Interface replacements in an antibody Fv against an ArnR1-like winged helix-turn-helix protein

The starting design is an antibody Fv with a long CDR-H3, modelled against a metagenomic ArnR1-like winged helix-turn-helix domain-containing protein, possibly just one domain of it. All structures and binding outcomes here are computer predictions, not measurements.

Target: MPLRDGAAIRRERLQMIVEIVRREPGIRVGKIRILMAMRTGLTKKRVSEYVKELLEGGLLLVDEVGHFKVV

Starting design: VH: EVQLVESGGGLVQPGGSLRLSCAASGFTVSDYIMHWVRQAPGKGLEWVASINLKGDSTSYADSVKGRFTISADTSKNTAYLQMNSLRAEDTAVYYCARNLFKAEDDDPSLDFGYLKYWGQGTLVTVSS VL: DIQMTQSPSSLSASVGDRVTITCRASQSVGNLLAWYQQKPGKAPKLLIYSASQLASGVPSRFSGSRSGTDFTLTISSLQPEDFATYYCQQAKSTPVTFGQGTKVEIK

Backbone model:
Amino acid sequence: MPLRDGAAIRRERLQMIVEIVRREPGIRVGKIRILMAMRTGLTKKRVSEYVKELLEGGLLLVDEVGHFKVV
Amino acid sequence: EVQLVESGGGLVQPGGSLRLSCAASGFTVSDYIMHWVRQAPGKGLEWVASINLKGDSTSYADSVKGRFTISADTSKNTAYLQMNSLRAEDTAVYYCARNLFKAEDDDPSLDFGYLKYWGQGTLVTVSS
Amino acid sequence: DIQMTQSPSSLSASVGDRVTITCRASQSVGNLLAWYQQKPGKAPKLLIYSASQLASGVPSRFSGSRSGTDFTLTISSLQPEDFATYYCQQAKSTPVTFGQGTKVEIK
């Protein structure tokens, strides 16, 4: 059984974050970090790096008060 | 209500020094990245420096590195720009600005320098 | 360093006109771009962040969009208070860089 490659794992983690935000529009980054850490064991820093990628790419938006939503 | 008030501008000879202050109200300066941006007469905007107190970091434009120092005093809720070895090309209106998003370690919104609140600026003239 | 090039440098327009200003980044910044309005003797005002997000208190006639490294600020129906200089600014990396500005003048 082949090992999962790093790109597939990365894509899965990005999709998890998008789904977390889709299920709770207006969620704040602190709760995103907690949920991802519980589900994946990722550090706070690693989760934030994924969130930054999604914001840069335009797949997530954050408003001036820190509430996230899916595009 | 967020307010930023710059002070300390004036006329100074080349090689001189000046300290600008940015008194903040309506928020705590340690919670946000603070920036200095300058604008020479008739010219565009030029970023000068930023300070992230939570992240214990500062950054500077190449044109001012080694001459300018950004700092803040949380007890006075004030950011500062110490300007040494001033040159004629440093002549500008100096604005302080607060980042849109709160500063947090690892928070990706903190890496985005969008300048939401600005002071009205203080003029620095470097002339013989 | 990421250079931001605006066009046009200036334009003349009448109240009610649709105005379009463009900004090109020298390398990809994703959606990490802001637009500012500045009137003479005043500080800049944030209009748009994240390429297309309208800042609070900004009228809905302002909008922003991205195509690759090209960014557009649009004013759908120019009002008297919109005569100003507009700046783009990339928010991806330090040094923070601005475009050179676009002056919108009354025709």

HC and LC denote the heavy and light chains, each numbered sequentially rather than by an antibody scheme. CDR-H3 lies across the target's helices, touching R33, S48, K52 and L55, and also reaches target V62 in a strand and E64 in a loop. CDR-L1 and CDR-L3 meet target E56, while CDR-L2 and framework residue LC Y49 cover target L61, V62 and E64. Each candidate is built on and compared with the template, the best design so far.

1. HC E104D with LC G30A. HC E104 in CDR-H3 has no stable target contact, and LC G30 in CDR-L1 only grazes target E56. Against the template, this candidate loses on predicted affinity. HC D104 forms a salt bridge with target R33, and LC A30 packs against target E56. These gains do not explain the loss, and neither replacement is kept.

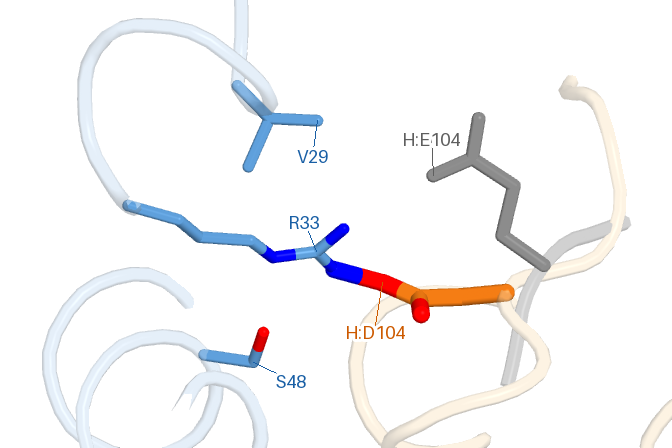
HC E104D near target V29, R33 and S48, with the old side chain gray, the new one orange and target residues blue, as in all close-ups. The close-ups each come from a single predicted structure, whose polar contacts are dashed; the text follows the consensus of the predictions, so the two can differ.

2. HC D111E with LC L32N. HC D111 in CDR-H3 makes a salt bridge with target K52, and LC L32 in CDR-L1 rests against target E56. The modelled interface binds far worse. LC N32 still touches target E56, but HC E111 has no lasting partner. The broken salt bridge is the likelier cause, though this pair cannot isolate it.

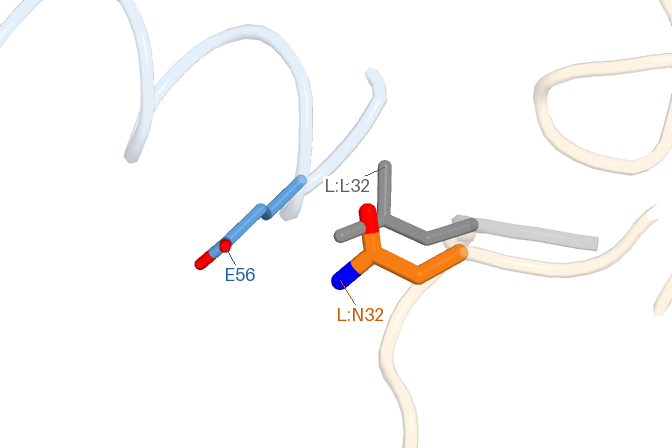
LC L32N beside target E56.

3. HC D106S and P108F with LC G30W. In CDR-H3, D106 brushes target R33 and P108 sits against target S48, while LC G30 skims target E56. These replacements yield a binder expected to grip less firmly than the template. HC F108 reaches target V29, S48 and V51, and HC S106 loses contact. LC W30 leans on target E56, whose salt bridge with LC K92 disappears. The added aromatic bulk may cost more in polar pairing than it gains in packing.

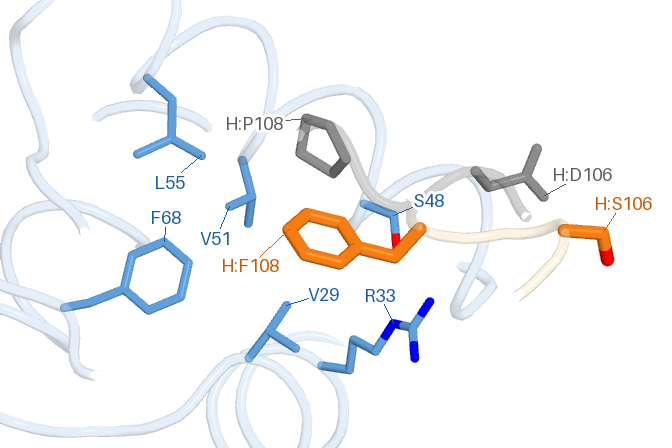
HC P108F and D106S near target V29, R33, S48 and V51, with the old binder laid onto the new pose.

4. LC Y49R. This framework tyrosine hydrogen-bonds to the backbone of target V62 and E64 and packs against E64. Predicted binding improves. LC R49 keeps the bond to target V62 and lies against target D63, while HC F101 gains contact with target E64. A positive side chain plausibly suits this acidic stretch, even without a salt bridge. This candidate becomes the template.

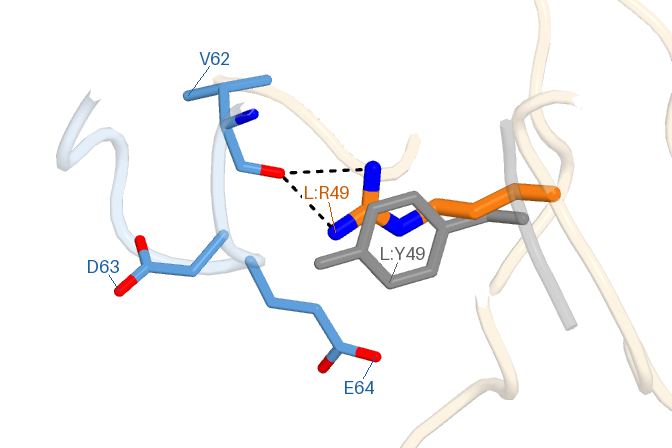
LC Y49R beside target V62, D63 and E64.

5. HC D107Q with LC N31F. In the template, HC D107 in CDR-H3 makes a salt bridge with target R33 and a hydrogen bond to target S48. LC N31 in CDR-L1 shares a backbone-to-backbone hydrogen bond with target E56. The pair wins on computed affinity. HC Q107 bonds through its backbone to target R33 and S48 and packs along target K44 and K45. LC F31 retains the backbone bond and covers target G57 and G58, whose lack of side chains leaves room for a ring. Either replacement could be responsible, and both enter the template.

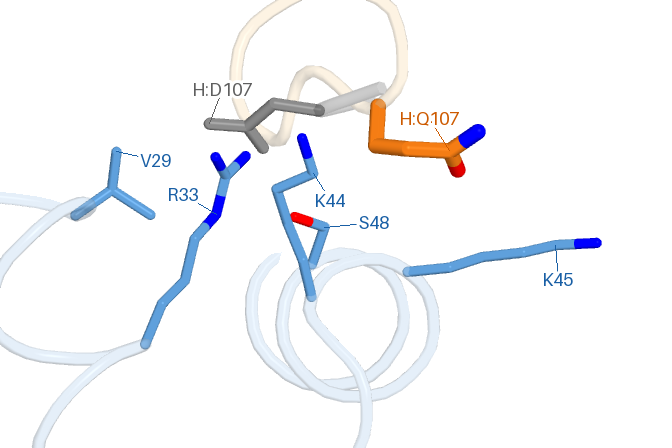
HC D107Q among target V29, R33, K44, K45 and S48.

6. HC P108L with LC L32V. HC P108 now only skirts target R33, S48 and K52, while LC L32 packs against target E56. The interface is predicted to bind worse. HC L108 merely grazes target V29 and F68, and LC V32 keeps its contact. HC Q107 loses its hold on target K44 and S48, so a large residue next door may unsettle the loop.

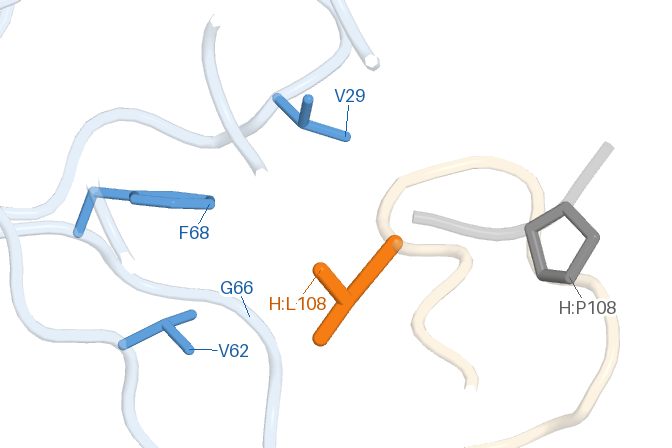
HC P108L near target V29, V62 and F68, with the old binder laid onto the new pose.

7. HC S109R with LC V29L and K92N. HC S109 in CDR-H3 hydrogen-bonds to target S48 and nestles against S48 and V51. LC V29 in CDR-L1 hardly reaches target E56, whereas LC K92 in CDR-L3 forms a salt bridge with it. The resulting binder is expected to grip far less firmly. No reliable pose emerges, so its contacts are unknown. Crowding by arginine near target K52 and removal of the lysine's charge are both plausible causes.

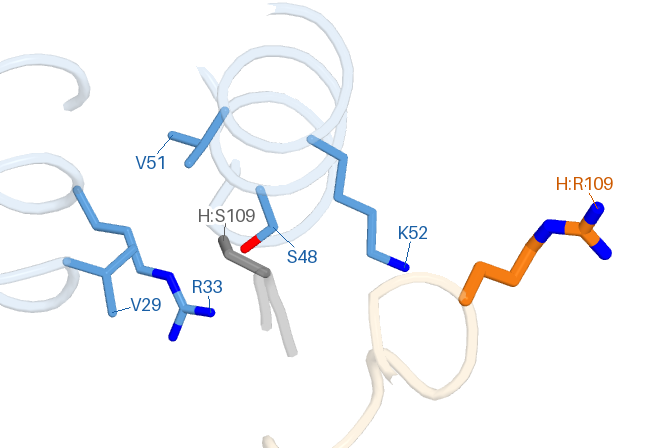
HC S109R near target S48, V51 and K52, with the variant laid onto the earlier design's pose.

8. HC L100K. This leucine, near the start of CDR-H3, packs against target E64. Predicted binding deteriorates sharply. HC K100 and LC R49 both gain salt bridges to target E64, but the backbone of LC S56 lets go of it. Further away, HC Q107 loses its bond to target S48. Burying a charge in place of leucine may disrupt more than the new ion pairs repay.

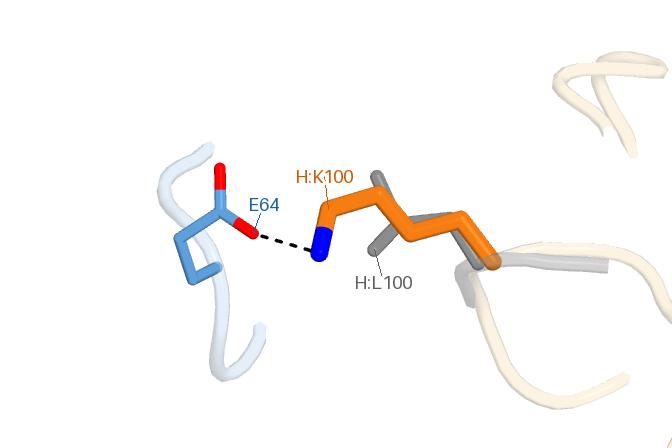
HC L100K beside target E64.

9. HC S109K with LC L32D and A55S. HC S109 sits against target S48 and V51, LC L32 contacts target E56, and LC A55 in CDR-L2 lightly touches target E64. This candidate loses heavily on modelled affinity. It has no dependable pose to inspect. In the template's geometry, lysine would approach target K52 and aspartate would face target E56, so like-charge repulsion is a reasonable guess.

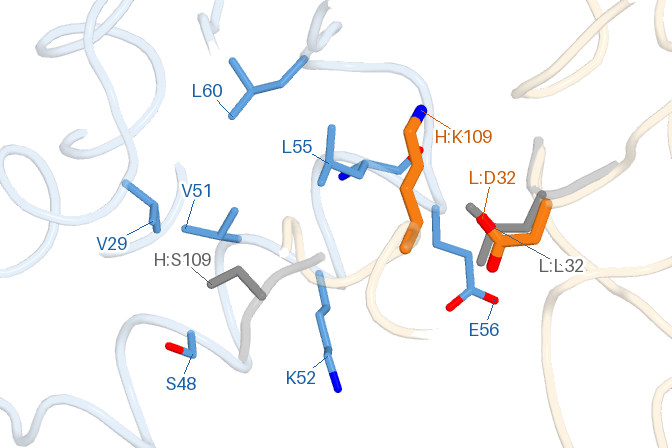
HC S109K and LC L32D near target S48, V51, K52 and E56, with the variant laid onto the earlier design's pose.

10. HC D106W and S109D. In the template, HC D106 forms a salt bridge with target K44, and HC S109 occupies its spot at target S48 and V51. The computed interface binds much worse. HC W106 only brushes target R33 and K44. HC D109 pairs with target K45 but comes close to the like-charged target E49, and HC D111 loses target K52. The loop appears to shift out of its seat, though either replacement could drive that.

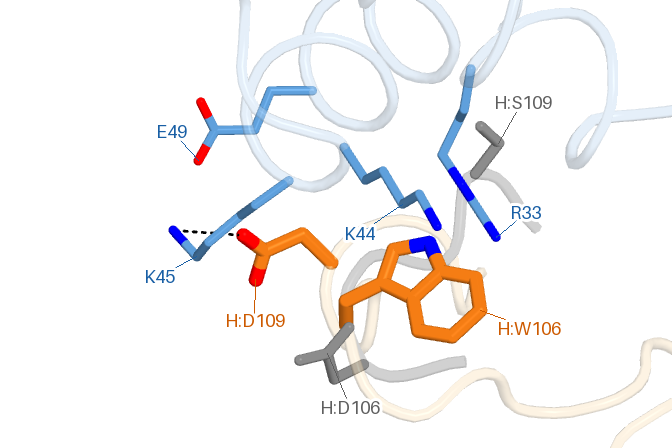
HC S109D and D106W near target R33, K44, K45 and E49, with the old binder laid onto the new pose.

11. HC S109P. Here the serine that bonds to target S48 and touches target V51 is replaced alone. This yields a binder predicted to grip about as firmly as the template. HC P109 gives up the hydrogen bond but packs against target V29, S48 and V51. Its compact, nonpolar ring seems to make an even trade, and the template stays unchanged.

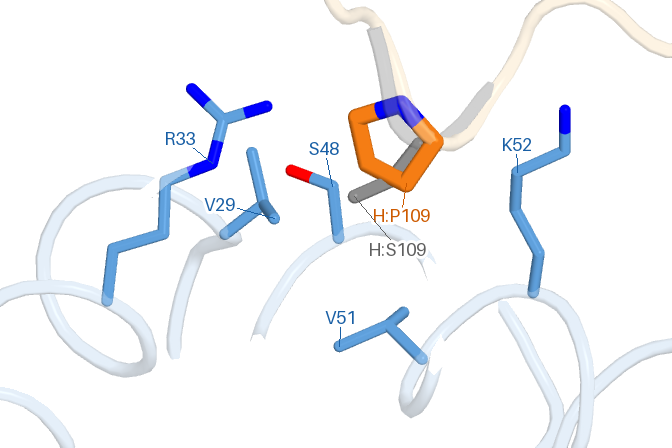
HC S109P among target V29, R33, S48, V51 and K52.

12. HC S109Q with LC V29T. HC S109 contacts target S48 and V51, while LC V29 lies at the fringe of target E56. Expected binding deteriorates greatly. LC T29 remains peripheral, but HC Q109 only skims target S48 and K52, and HC Q107 loses its backbone bonds to target R33 and S48. Glutamine is probably too long for this spot, although it is not tested alone.

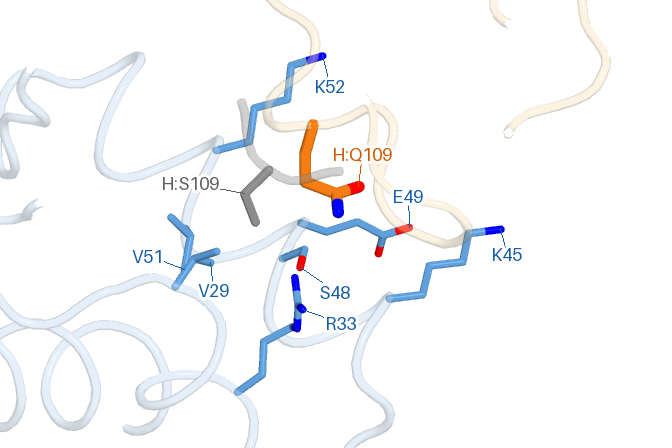
HC S109Q near target V29, R33, S48, V51 and K52.

13. HC D111E. The aspartate paired with target K52 is lengthened by one methylene, this time with no other change. The candidate loses on predicted affinity by a wide margin. HC E111 again finds no stable partner, and HC Q107 slips from target R33, K44 and K45. Since the charge is unchanged, aspartate's shorter reach appears to be what matters.

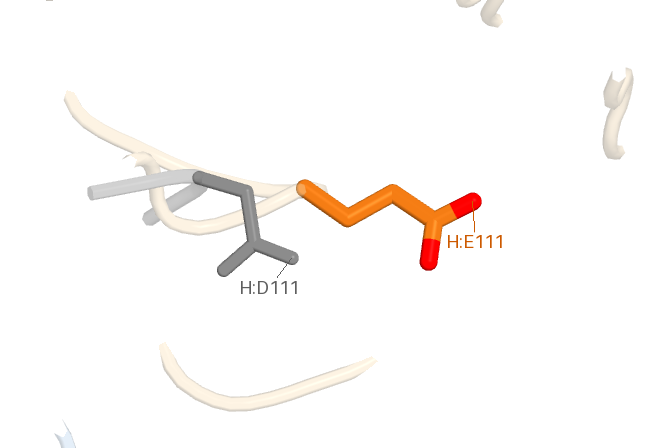
HC D111E, with the old binder laid onto the new pose and no target residue close enough to draw.

14. HC P108S and S109P with LC R49Y. HC P108 lightly touches target R33, S48 and K52, HC S109 sits against target S48 and V51, and LC R49 bonds to the backbone of target V62. The modelled interface binds better. HC S108 only grazes target R33, while HC P109 packs against target V29, S48, V51 and K52. The restored LC Y49 keeps the backbone bond and contacts target E64. Salt bridges appear from HC E104 to target R28 and from HC K116 to target E64. Since S109P alone ties, the gain needs at least one of the other replacements; perhaps serine frees the loop to seat the proline. All three enter the template.

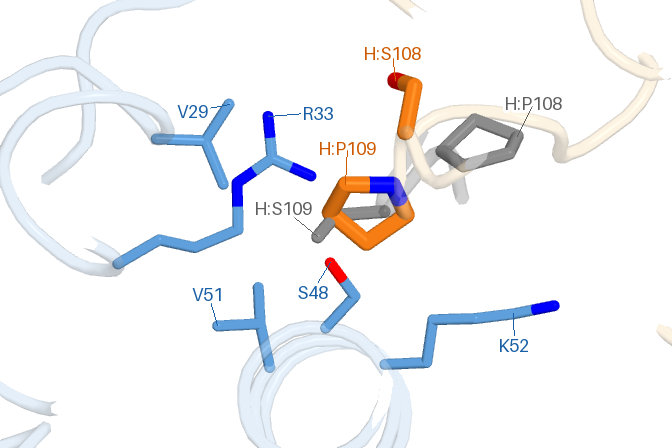
HC S109P and P108S near target V29, R33, S48, V51 and K52.

15. HC L100W. The leucine resting against target E64 becomes a large aromatic residue. The resulting binder is expected to grip less firmly. HC W100 still contacts target E64, but LC Y49 loses its bond to the backbone of target V62, suggesting that the indole crowds this corner. The leucine stays.

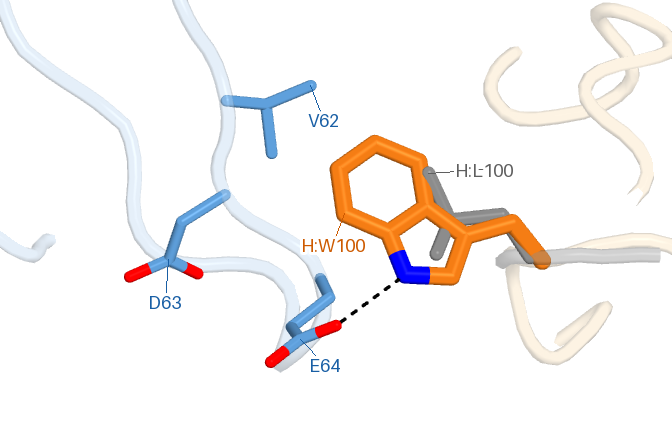
HC L100W beside target V62, D63 and E64.

The best design overall is candidate 14, which differs from the start by HC D107Q, P108S and S109P and LC N31F. It is predicted to bind far better than the starting design, with a confidently modelled interface.

Final design: VH: EVQLVESGGGLVQPGGSLRLSCAASGFTVSDYIMHWVRQAPGKGLEWVASINLKGDSTSYADSVKGRFTISADTSKNTAYLQMNSLRAEDTAVYYCARNLFKAEDDQSPLDFGYLKYWGQGTLVTVSS VL: DIQMTQSPSSLSASVGDRVTITCRASQSVGFLLAWYQQKPGKAPKLLIYSASQLASGVPSRFSGSRSGTDFTLTISSLQPEDFATYYCQQAKSTPVTFGQGTKVEIK

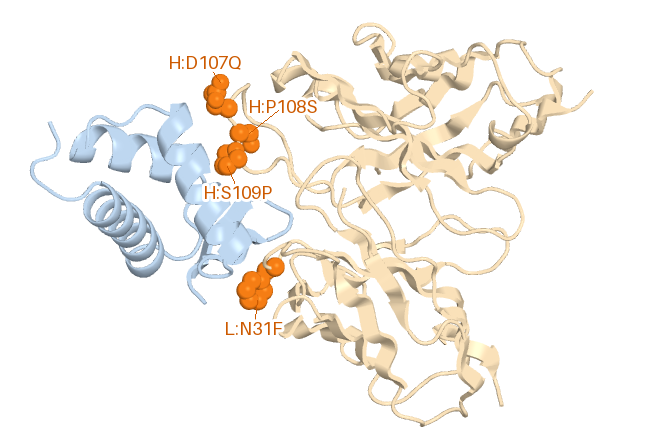
The whole final complex, with the target pale blue, the binder pale orange and side chains that differ from the start as orange spheres.

Along the target's basic face, the predictions favor well-placed acids in CDR-H3: aspartate at HC 111 for target K52, with HC E104 and D105 meeting target R28, R33 and K44. They favor a compact residue, proline or serine, at HC 109 against target S48 and V51, with HC Q107 anchoring the loop through its backbone. Around target E56 to G58, the favored set is LC F31, L32 and K92, combining packing with a salt bridge. At target V62 and E64, it is leucine at HC 100, a hydrogen-bond donor at LC 49 and the positive charge of HC K116.

The predictions disfavor glutamate at HC 111 and lysine or tryptophan at HC 100. Bulky residues at HC 108 and long or charged ones at HC 109 also fare poorly, though always alongside other replacements. A new salt bridge does not by itself signal better predicted binding, especially when existing hydrogen bonds are lost with it.